Q: The target is a Fic family protein from Megasphaera: MMPLEEKITLFHQIWQTLSDFEKNDWREEFRIRFTCDSTSLDGSPLTLLDVKMVLIDGIIPREMRVPDYESVRGHDRAWNFVRGRAKAGIPLTEGLIKDLHRLVVPLAKTAGTYREQAARIRGSQAAFPAGEDIGRLMKDLINRMDRDEISNPLEKAVRLHGEFSKIQPFLSGNGKTARLLTNYTLLERGYPPISIKSSHQEAYFQALEAYVVKGDELPLYQFLKGCMEERLDEFIAMYGKSYRDFFGTSCKEGAP

The starting binder is a nanobody, numbered sequentially along its chain: EVQLVESGGGLVKPGGSLRLSCAASGFRTYIYGMFWFRQAPGKEREFVSAIWYFGLTNYADSVKGRFTISRDNAKNSLYLQMNSLRAEDTAVYYCVTQRIGVYFDDSYWGQGTLVTVSS

This is the structural model for those sequences.
């Protein structure tokens, strides 16, 4: 089994051989999938085809509810925001997180504002901070992320995701915001982005519960690593022949 | 800004050796791939060799076994040791680096250094 770092390297090597059309096709496929997966985890009934119709074709299916439509569009605008900030190298700040949240829940009166109310997650044993502590906790989190020079991008993303979820700083939209911040952290360091499929939601929520309640980072790390490996393996399978033809050698030839 | 300066090109007889160097500046700690490409007169640019962040290397079939790529991260330098040179290796050799990522297509090219292999 190829180690994750070798899969990431092979992914980058293959990516270099792709045409602009192939790269854009991949970007559009991820855009649609990430939006669908992330909104589905928050209860959206929209299928991948529905999301494609809204985002690509500009069509509103006849039976689509306004909140579902706005959730998809909001998440897509938030994704564009994340990509732009990561490309520009803009540091993670409370302001960036609040701006991101405004895009995620554009119709909410509390968009971009930390909650004052108690938080709960159905089915979770977690106790969440009081609203008066959120500003301090978010500032502390951002400082810890800024100071972390040792963690690889995936380790950093796992910690940001888990710690953000422990705080639950907003009244709603925390899940989508956390998943967008995960990809922000990955993209800024050149790691490929991930999507958490709704079919994996039980494993995802169990891993997140272990983090939030017990401080056990390993289940969430292994879960997100698996999500990344799944997409890398699919990419390598689809495009790996093109890479070998372009370079004329195996990517592992000459390695110890 | 990223700058790349190649050196080490020149005239050499078939079977000889040259060592190309590329001094790079303006790098960040981002994942960067480093590459050598070459362009012979009247031909398109072609891949020669790559060295990746985790130390993996690639070589074009035409140079495998004769050329060795290496990098010195402390000096931000890239090297290409070229042995057993042939007339068909005559080309302008370019040092290239690229910020790696699906949304980051920034690539930086040096001005090139000429290698001529002839009697």
């Amino acid at each position: 089994m190829m180690p994750l770092e070798e899969k990431i390297t092979l992914f980058h090597q293959i990516w270099q051989t792709l045409s602009d059309f192939e790269k854009n096709d991949w970007r559009e496929e991820f855009r649609i999938r990430f939006t669908c997966d992330s909104t589905s985890l928050d209860g959206s009934p929209l299928t991948l085809l529905d999301v494609k119709m809204v985002l690509i074709d500009g069509i509103i299916p006849r039976e689509m509810r306004v909140p579902d439509y706005e959730s998809v569009r909001g998440h897509d605008r938030a994704w564009n925001f994340v990509r732009g900030r990561a490309k520009a190298g803009i540091p993670l700040t409370e302001g960036l997180i609040k701006d991101l949240h405004r895009l995620v829940v554009p119709l909410a009166k509390t968009a971009g504002t930390y909650r004052e109310q108690a938080a709960r997650i159905r089915g979770s044993q977690a106790a969440f901070p009081a609203g008066e502590d959120i500003g301090r906790l978010m500032k502390d989190l951002i400082n810890r992320m800024d100071r972390d020079e040792i963690s690889n991008p995936l380790e950093k993303a796992v910690r940001l995701h888990g710690e953000f979820s422990k705080i639950q700083p907003f009244l709603s939209g925390n899940g989508k915001t956390a998943r967008l911040l995960t990809n922000y952290t990955l993209l800024e360091r050149g790691y490929p982005p991930i999507s958490i499929k709704s079919s994996h939601q039980e494993a995802y929520f169990q891993a997140l519960e272990a983090y939030v309640v017990k401080g056990d980072e390993l289940p969430l790390y292994q879960f997100l690593k698996g999500c990344m490996e799944e997409r890398l393996d699919e990419f390598i399978a689809m495009y790996g022949k093109s890479y070998r033809d372009f370079f004329g050698t195996s990517c592992k030839e000459g390695a110890p | 800004e990223v700058q790349l300066v190649e050196s080490g090109g020149g005239l050499v007889k078939p079977g000889g050796s040259l060592r190309l160097s590329c001094a790079a500046s303006g790098f960040r700690t981002y994942i960067y791939g480093m590459f050598w490409f070459r362009q012979a007169p009247g031909k398109e640019r072609e891949f020669v060799s790559a060295i990746w962040y985790f130390g993996l290397t690639n070589y074009a079939d035409s140079v495998k076994g004769r050329f060795t790529i290496s990098r010195d991260n402390a000096k931000n330098s890239l090297y290409l040791q070229m042995n057993s040179l042939r007339a068909e290796d005559t080309a302008v050799y370019y040092c290239v680096t690229q910020r790696i990522g699906v949304y980051f297509d920034d690539s930086y090219w040096g001005q090139g250094t000429l290698v001529t292999v002839s009697s």

Where does it sit?

A: It lies on a mostly helical surface. Its CDR2 meets the target helix running from Glu5 to Gln16, while CDR3 reaches a hydrophobic patch around target Trp26, Trp79 and Leu187, bordered by Arg27 and Arg83. All structures and binding effects here are computed rather than measured.

Q: What do the mutations R99Y and Y103V do?

A: This candidate is expected to be a much weaker binder, so the start remains the parent, the best design so far. In the parent, binder Arg99 hydrogen-bonds to the backbone of target Lys87, and binder Tyr103 rests against target Arg27, Trp79, Arg83 and Leu187. Valine probably cannot span that surface, but the candidate has no reliable pose, and the two effects cannot be separated.

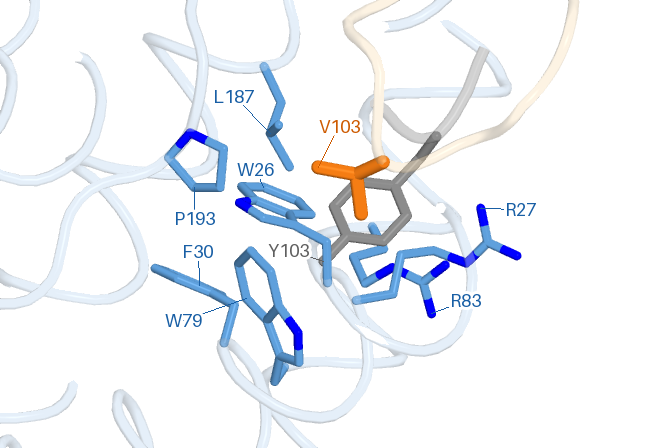
Y103V, with the old side chain gray, the new one orange and target residues, including Arg27, Trp79 and Arg83, blue. Only one of the repeated predictions is pictured each time, with dashes for its possible hydrogen bonds; some don't hold up in repeat predictions, and the text doesn't count them.

Q: What about I31Y with Y103Q?

A: The pair is expected to give a weaker binder and is dropped. Binder Ile31 originally contacts target His12 and Tyr191. Tyrosine adds bulk there, while glutamine removes the ring at 103. Either could hurt, but the placement is too uncertain to show new contacts.

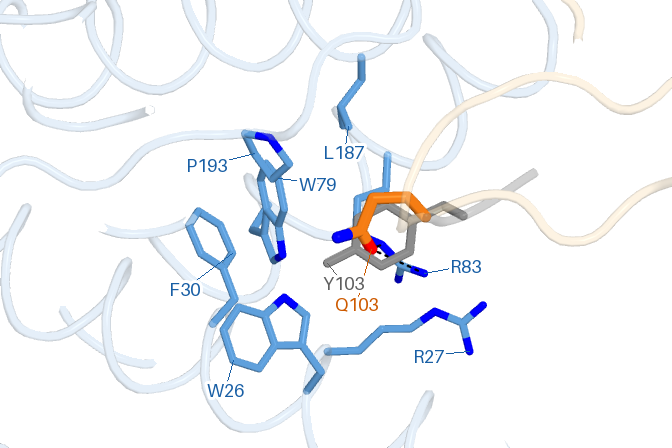
Y103Q among target Arg27, Trp79, Arg83 and Leu187.

Q: And Q98H with V102F?

A: A much weaker binder is expected, and the parent stays. Binder Gln98 hydrogen-bonds to target Gln16, and binder Val102 nestles against target Phe11, Trp15 and Trp26. Phenylalanine may be too large for that spot, though histidine could also contribute, and no dependable pose settles it.

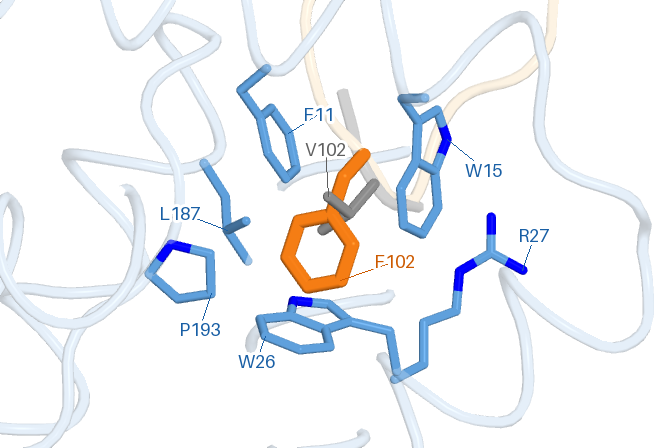
V102F beside target Phe11, Trp15 and Trp26.

Q: How does L56I fare?

A: It is expected to be a much stronger binder and becomes the parent. Leucine touches target Thr9, whereas isoleucine touches both Thr9 and Glu6, and the nanobody shifts position. The two side chains are the same size, so branching closer to the backbone may simply fit this helix better.

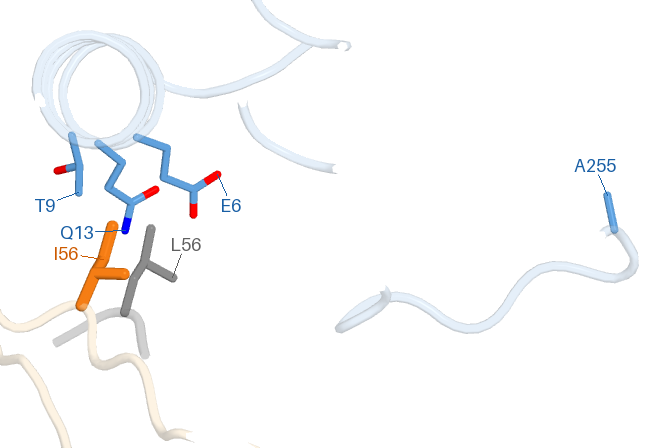
L56I near target Glu6, Thr9 and Gln13.

Q: What happens with Y30G and S107Q?

A: The candidate is expected to be a stronger binder, and both mutations carry forward. Binder Tyr30 has no stable contact, glycine only grazes target Glu188, and position 107 makes no lasting contact with either side chain. Elsewhere, binder Phe47, Trp52 and Asn58 gain contact with target Phe247 relative to the parent. The benefit may therefore be indirect, and neither mutation can be singled out.

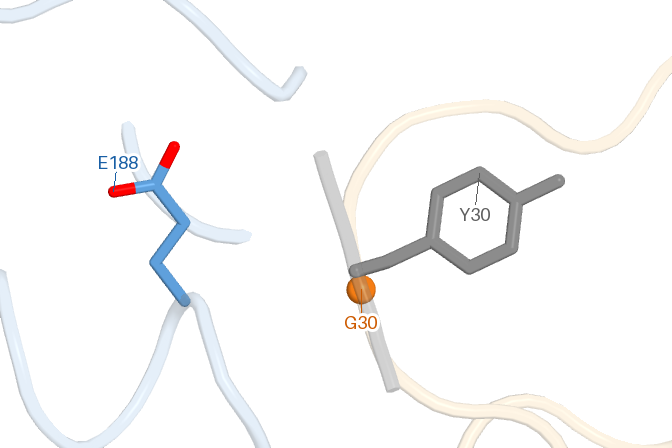
Y30G next to target Glu188.

Q: What does F54K do?

A: It is expected to make a weaker binder and is not kept. Binder Phe54 lies against target Glu5 and Tyr191. Lysine forms a salt bridge with Glu5 but gives up Tyr191, and binder Trp52 loses target Phe247. The charge pair apparently does not repay the lost aromatic packing.

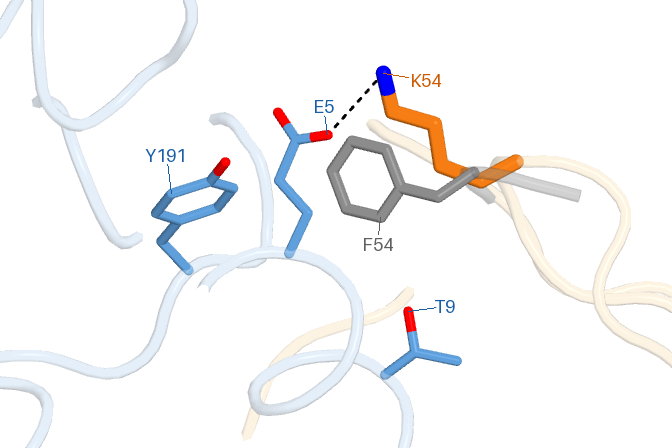
F54K with target Glu5, Thr9 and Tyr191.

Q: And W52Y together with I56E?

A: This is expected to be a much weaker binder, so the parent stands. Binder Trp52 spans target Thr9, His12, Gln13, Gln16 and Phe247, of which tyrosine keeps only Thr9 and Gln13. Binder Glu56 still touches Thr9 but brings its negative charge close to target Glu6, and the pose moves. Lost coverage and charge repulsion are both plausible causes.

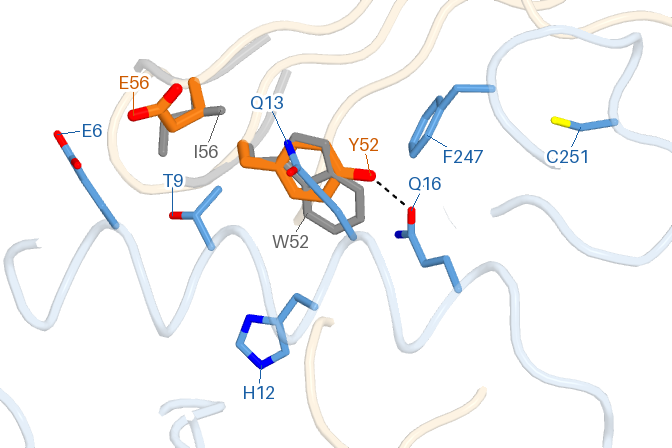
W52Y and I56E facing target Glu6, Thr9, His12, Gln13 and Phe247.

Q: How about G30K?

A: The expectation is a weaker binder, so glycine stays. Its faint contact with target Glu188 disappears, and lysine finds no steady partner. Binder Tyr53 trades target His12 for Tyr191, and binder Phe54 gains target Ile8. These contacts do not clearly explain the result, though the loop may prefer glycine's flexibility.

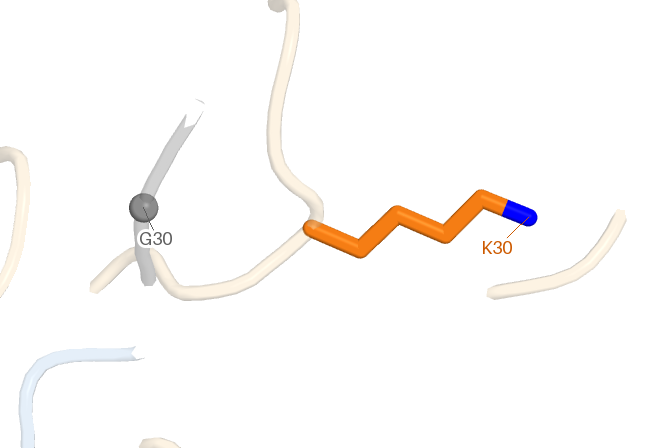
G30K, with the old binder laid onto the new pose and no target residue close enough to draw.

Q: What comes of Y59N and Q98K?

A: Together they are expected to yield a stronger binder, which becomes the parent. Binder Tyr59 leans on target Cys251, while asparagine lightly brushes target Phe247, Gly248 and Thr249. Position 98 only skims target Gln16, before and after. Binder Phe47 gains target Phe246, and binder Phe54 gains target Ile8, so better packing nearby may be the reason, with neither mutation isolated.

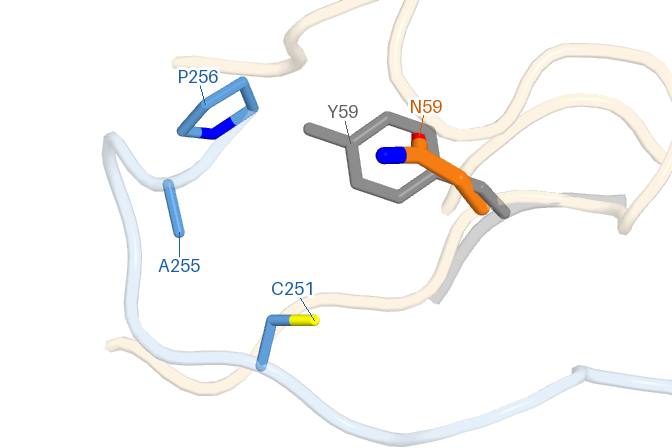
Y59N near target Cys251, Ala255 and Pro256.

Q: And M34R with T57V?

A: This candidate is expected to be a stronger binder, and both mutations are kept. Valine preserves the backbone-to-backbone hydrogen bond with target Cys251 and the contact with target Glu253, replacing threonine's second hydrogen bond to Cys251 with packing. Neither methionine nor arginine at 34 steadily touches the target. Binder Phe37 gains target Phe246, while binder Thr29 and Ile56 lose target Gly89 and Glu6, respectively.

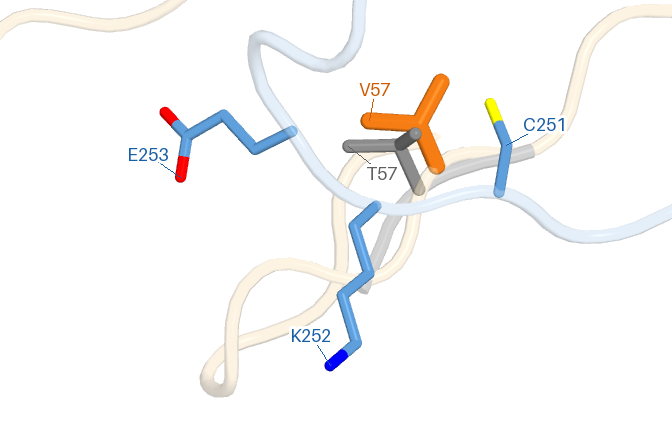
T57V along target Cys251, Lys252 and Glu253.

Q: What if V57T puts the threonine back?

A: It is expected to be about as strong a binder, and the parent keeps valine. Packing against target Cys251 goes, but the backbone bond and the Glu253 contact persist. This suggests that M34R supplied the preceding gain, although no direct contact explains how.

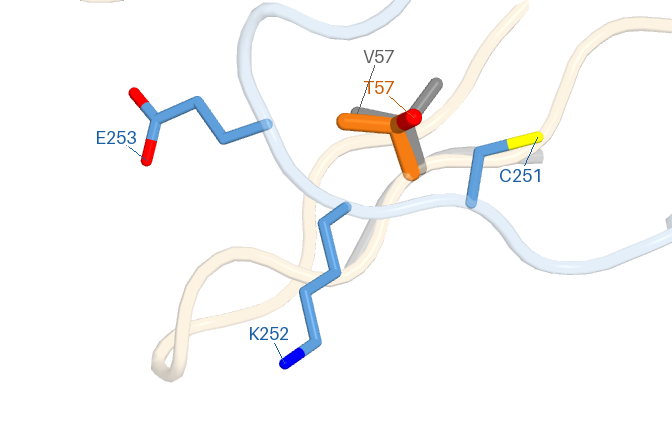
V57T along target Cys251, Lys252 and Glu253.

Q: How do I56E and N58Q fare?

A: They are expected to produce a weaker binder and are left behind. Binder Glu56 keeps the contact with target Thr9 and adds a hydrogen bond to it. Binder Asn58 hydrogen-bonds to target Gln13 and Ser250; the longer glutamine bonds to target Tyr243 instead, while still touching Gln13 and Phe247. Binder Phe37 and Phe47 lose target Phe246, and binder Trp52 loses Phe247. The new bonds seem not to offset these losses.

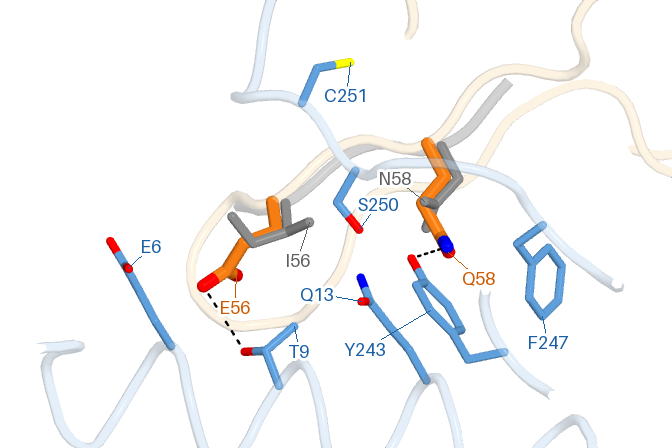
N58Q and I56E with target Thr9, Gln13, Tyr243, Phe247 and Ser250.

Q: What about Y103W?

A: A weaker binder is expected, so tyrosine remains. Tryptophan retains target Arg27, Trp79, Arg83 and Leu187 and also reaches Trp26 and Pro193. The contacts do not account for the decline, a reminder that touching more residues need not mean fitting better.

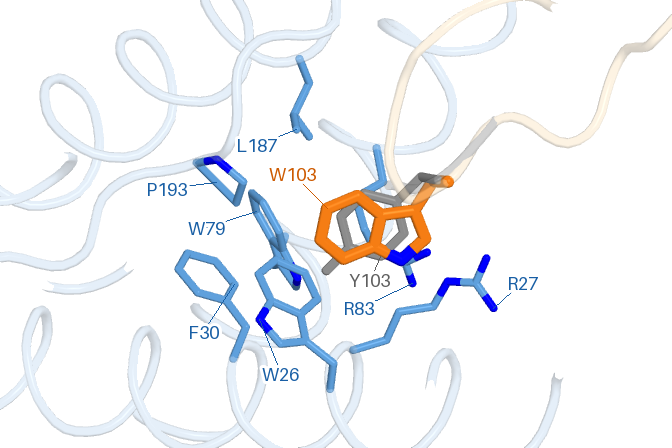
Y103W among target Trp26, Arg27, Trp79, Arg83 and Pro193.

Q: And V57W with Y103D?

A: The candidate is expected to be a comparable binder and does not replace the parent. Binder Asp103 exchanges tyrosine's packing for salt bridges with target Arg27 and Arg83. Binder Trp57 keeps its backbone bond and packing with target Cys251, loses Glu253 and hydrogen-bonds to the Lys252 backbone. Binder Lys98 and Arg99 each lose a hydrogen bond. Charge pairing may substitute for the ring, or one mutation may mask the other's cost.

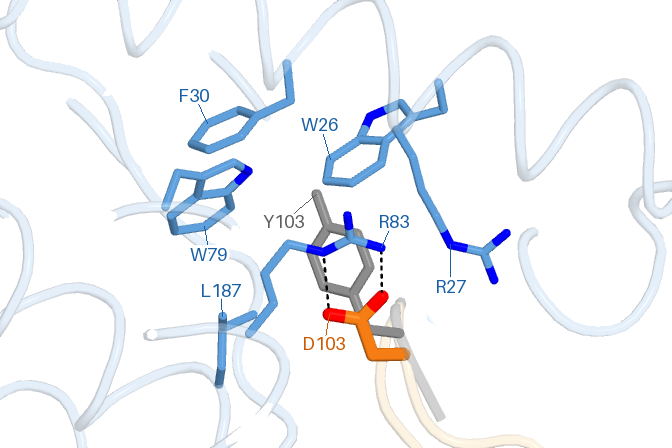
Y103D with target Arg27, Trp79 and Arg83.

Q: What does V102P do?

A: It is expected to leave binding strength about the same, so the parent is unchanged. Like valine, proline sits against target Phe11, Trp15 and Trp26, with a backbone hydrogen bond to Arg27. A compact nonpolar residue appears sufficient here.

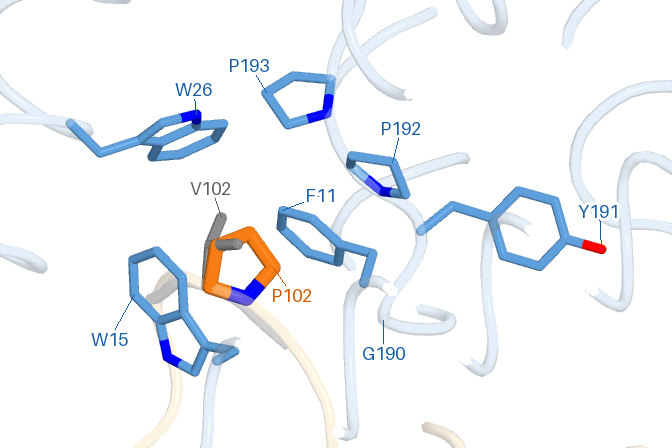
V102P beside target Phe11, Trp15, Trp26 and Pro193.

Q: Which design comes out best overall?

A: The one carrying Y30G, M34R, L56I, T57V, Y59N, Q98K and S107Q. It is expected to be a much stronger binder than the start, and its interface is modelled with confidence.

Its sequence is: EVQLVESGGGLVKPGGSLRLSCAASGFRTGIYGRFWFRQAPGKEREFVSAIWYFGIVNNADSVKGRFTISRDNAKNSLYLQMNSLRAEDTAVYYCVTKRIGVYFDDQYWGQGTLVTVSS

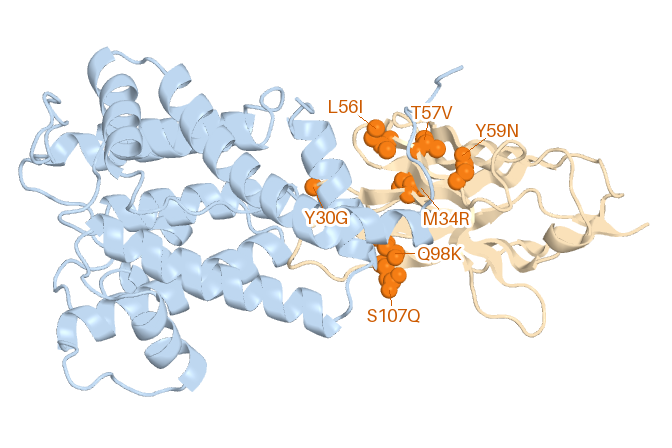
The whole final complex, with the target pale blue, the binder pale orange and side chains that differ from the start as orange spheres.

Q: What does this target want from a binder?

A: The predictions favor a hydrophobic CDR2 face against the target's first helix, with binder Trp52, Phe54 and a branched Ile56. Beside it, binder Asn58 bonds to target Gln13 and Ser250, and binder Phe35, Phe37 and Phe47 cover target Phe246 and Phe247. Binder position 57 pairs with target Cys251 through its backbone, which may explain its tolerance of different side chains.

In CDR3, they favor hydrogen-bond donors at 98 and 99, compact valine or proline at 102, and tyrosine at 103, where aspartate holds level in combination with Trp57. In CDR1, they favor glycine at 30 and probably arginine at 34, despite little or no direct contact.

They disfavor lysine at binder positions 30 and 54 and tryptophan at 103. Glutamate at 56, tyrosine at 52, phenylalanine at 102, and valine or glutamine at 103 also look unfavorable, though each appears only alongside another mutation.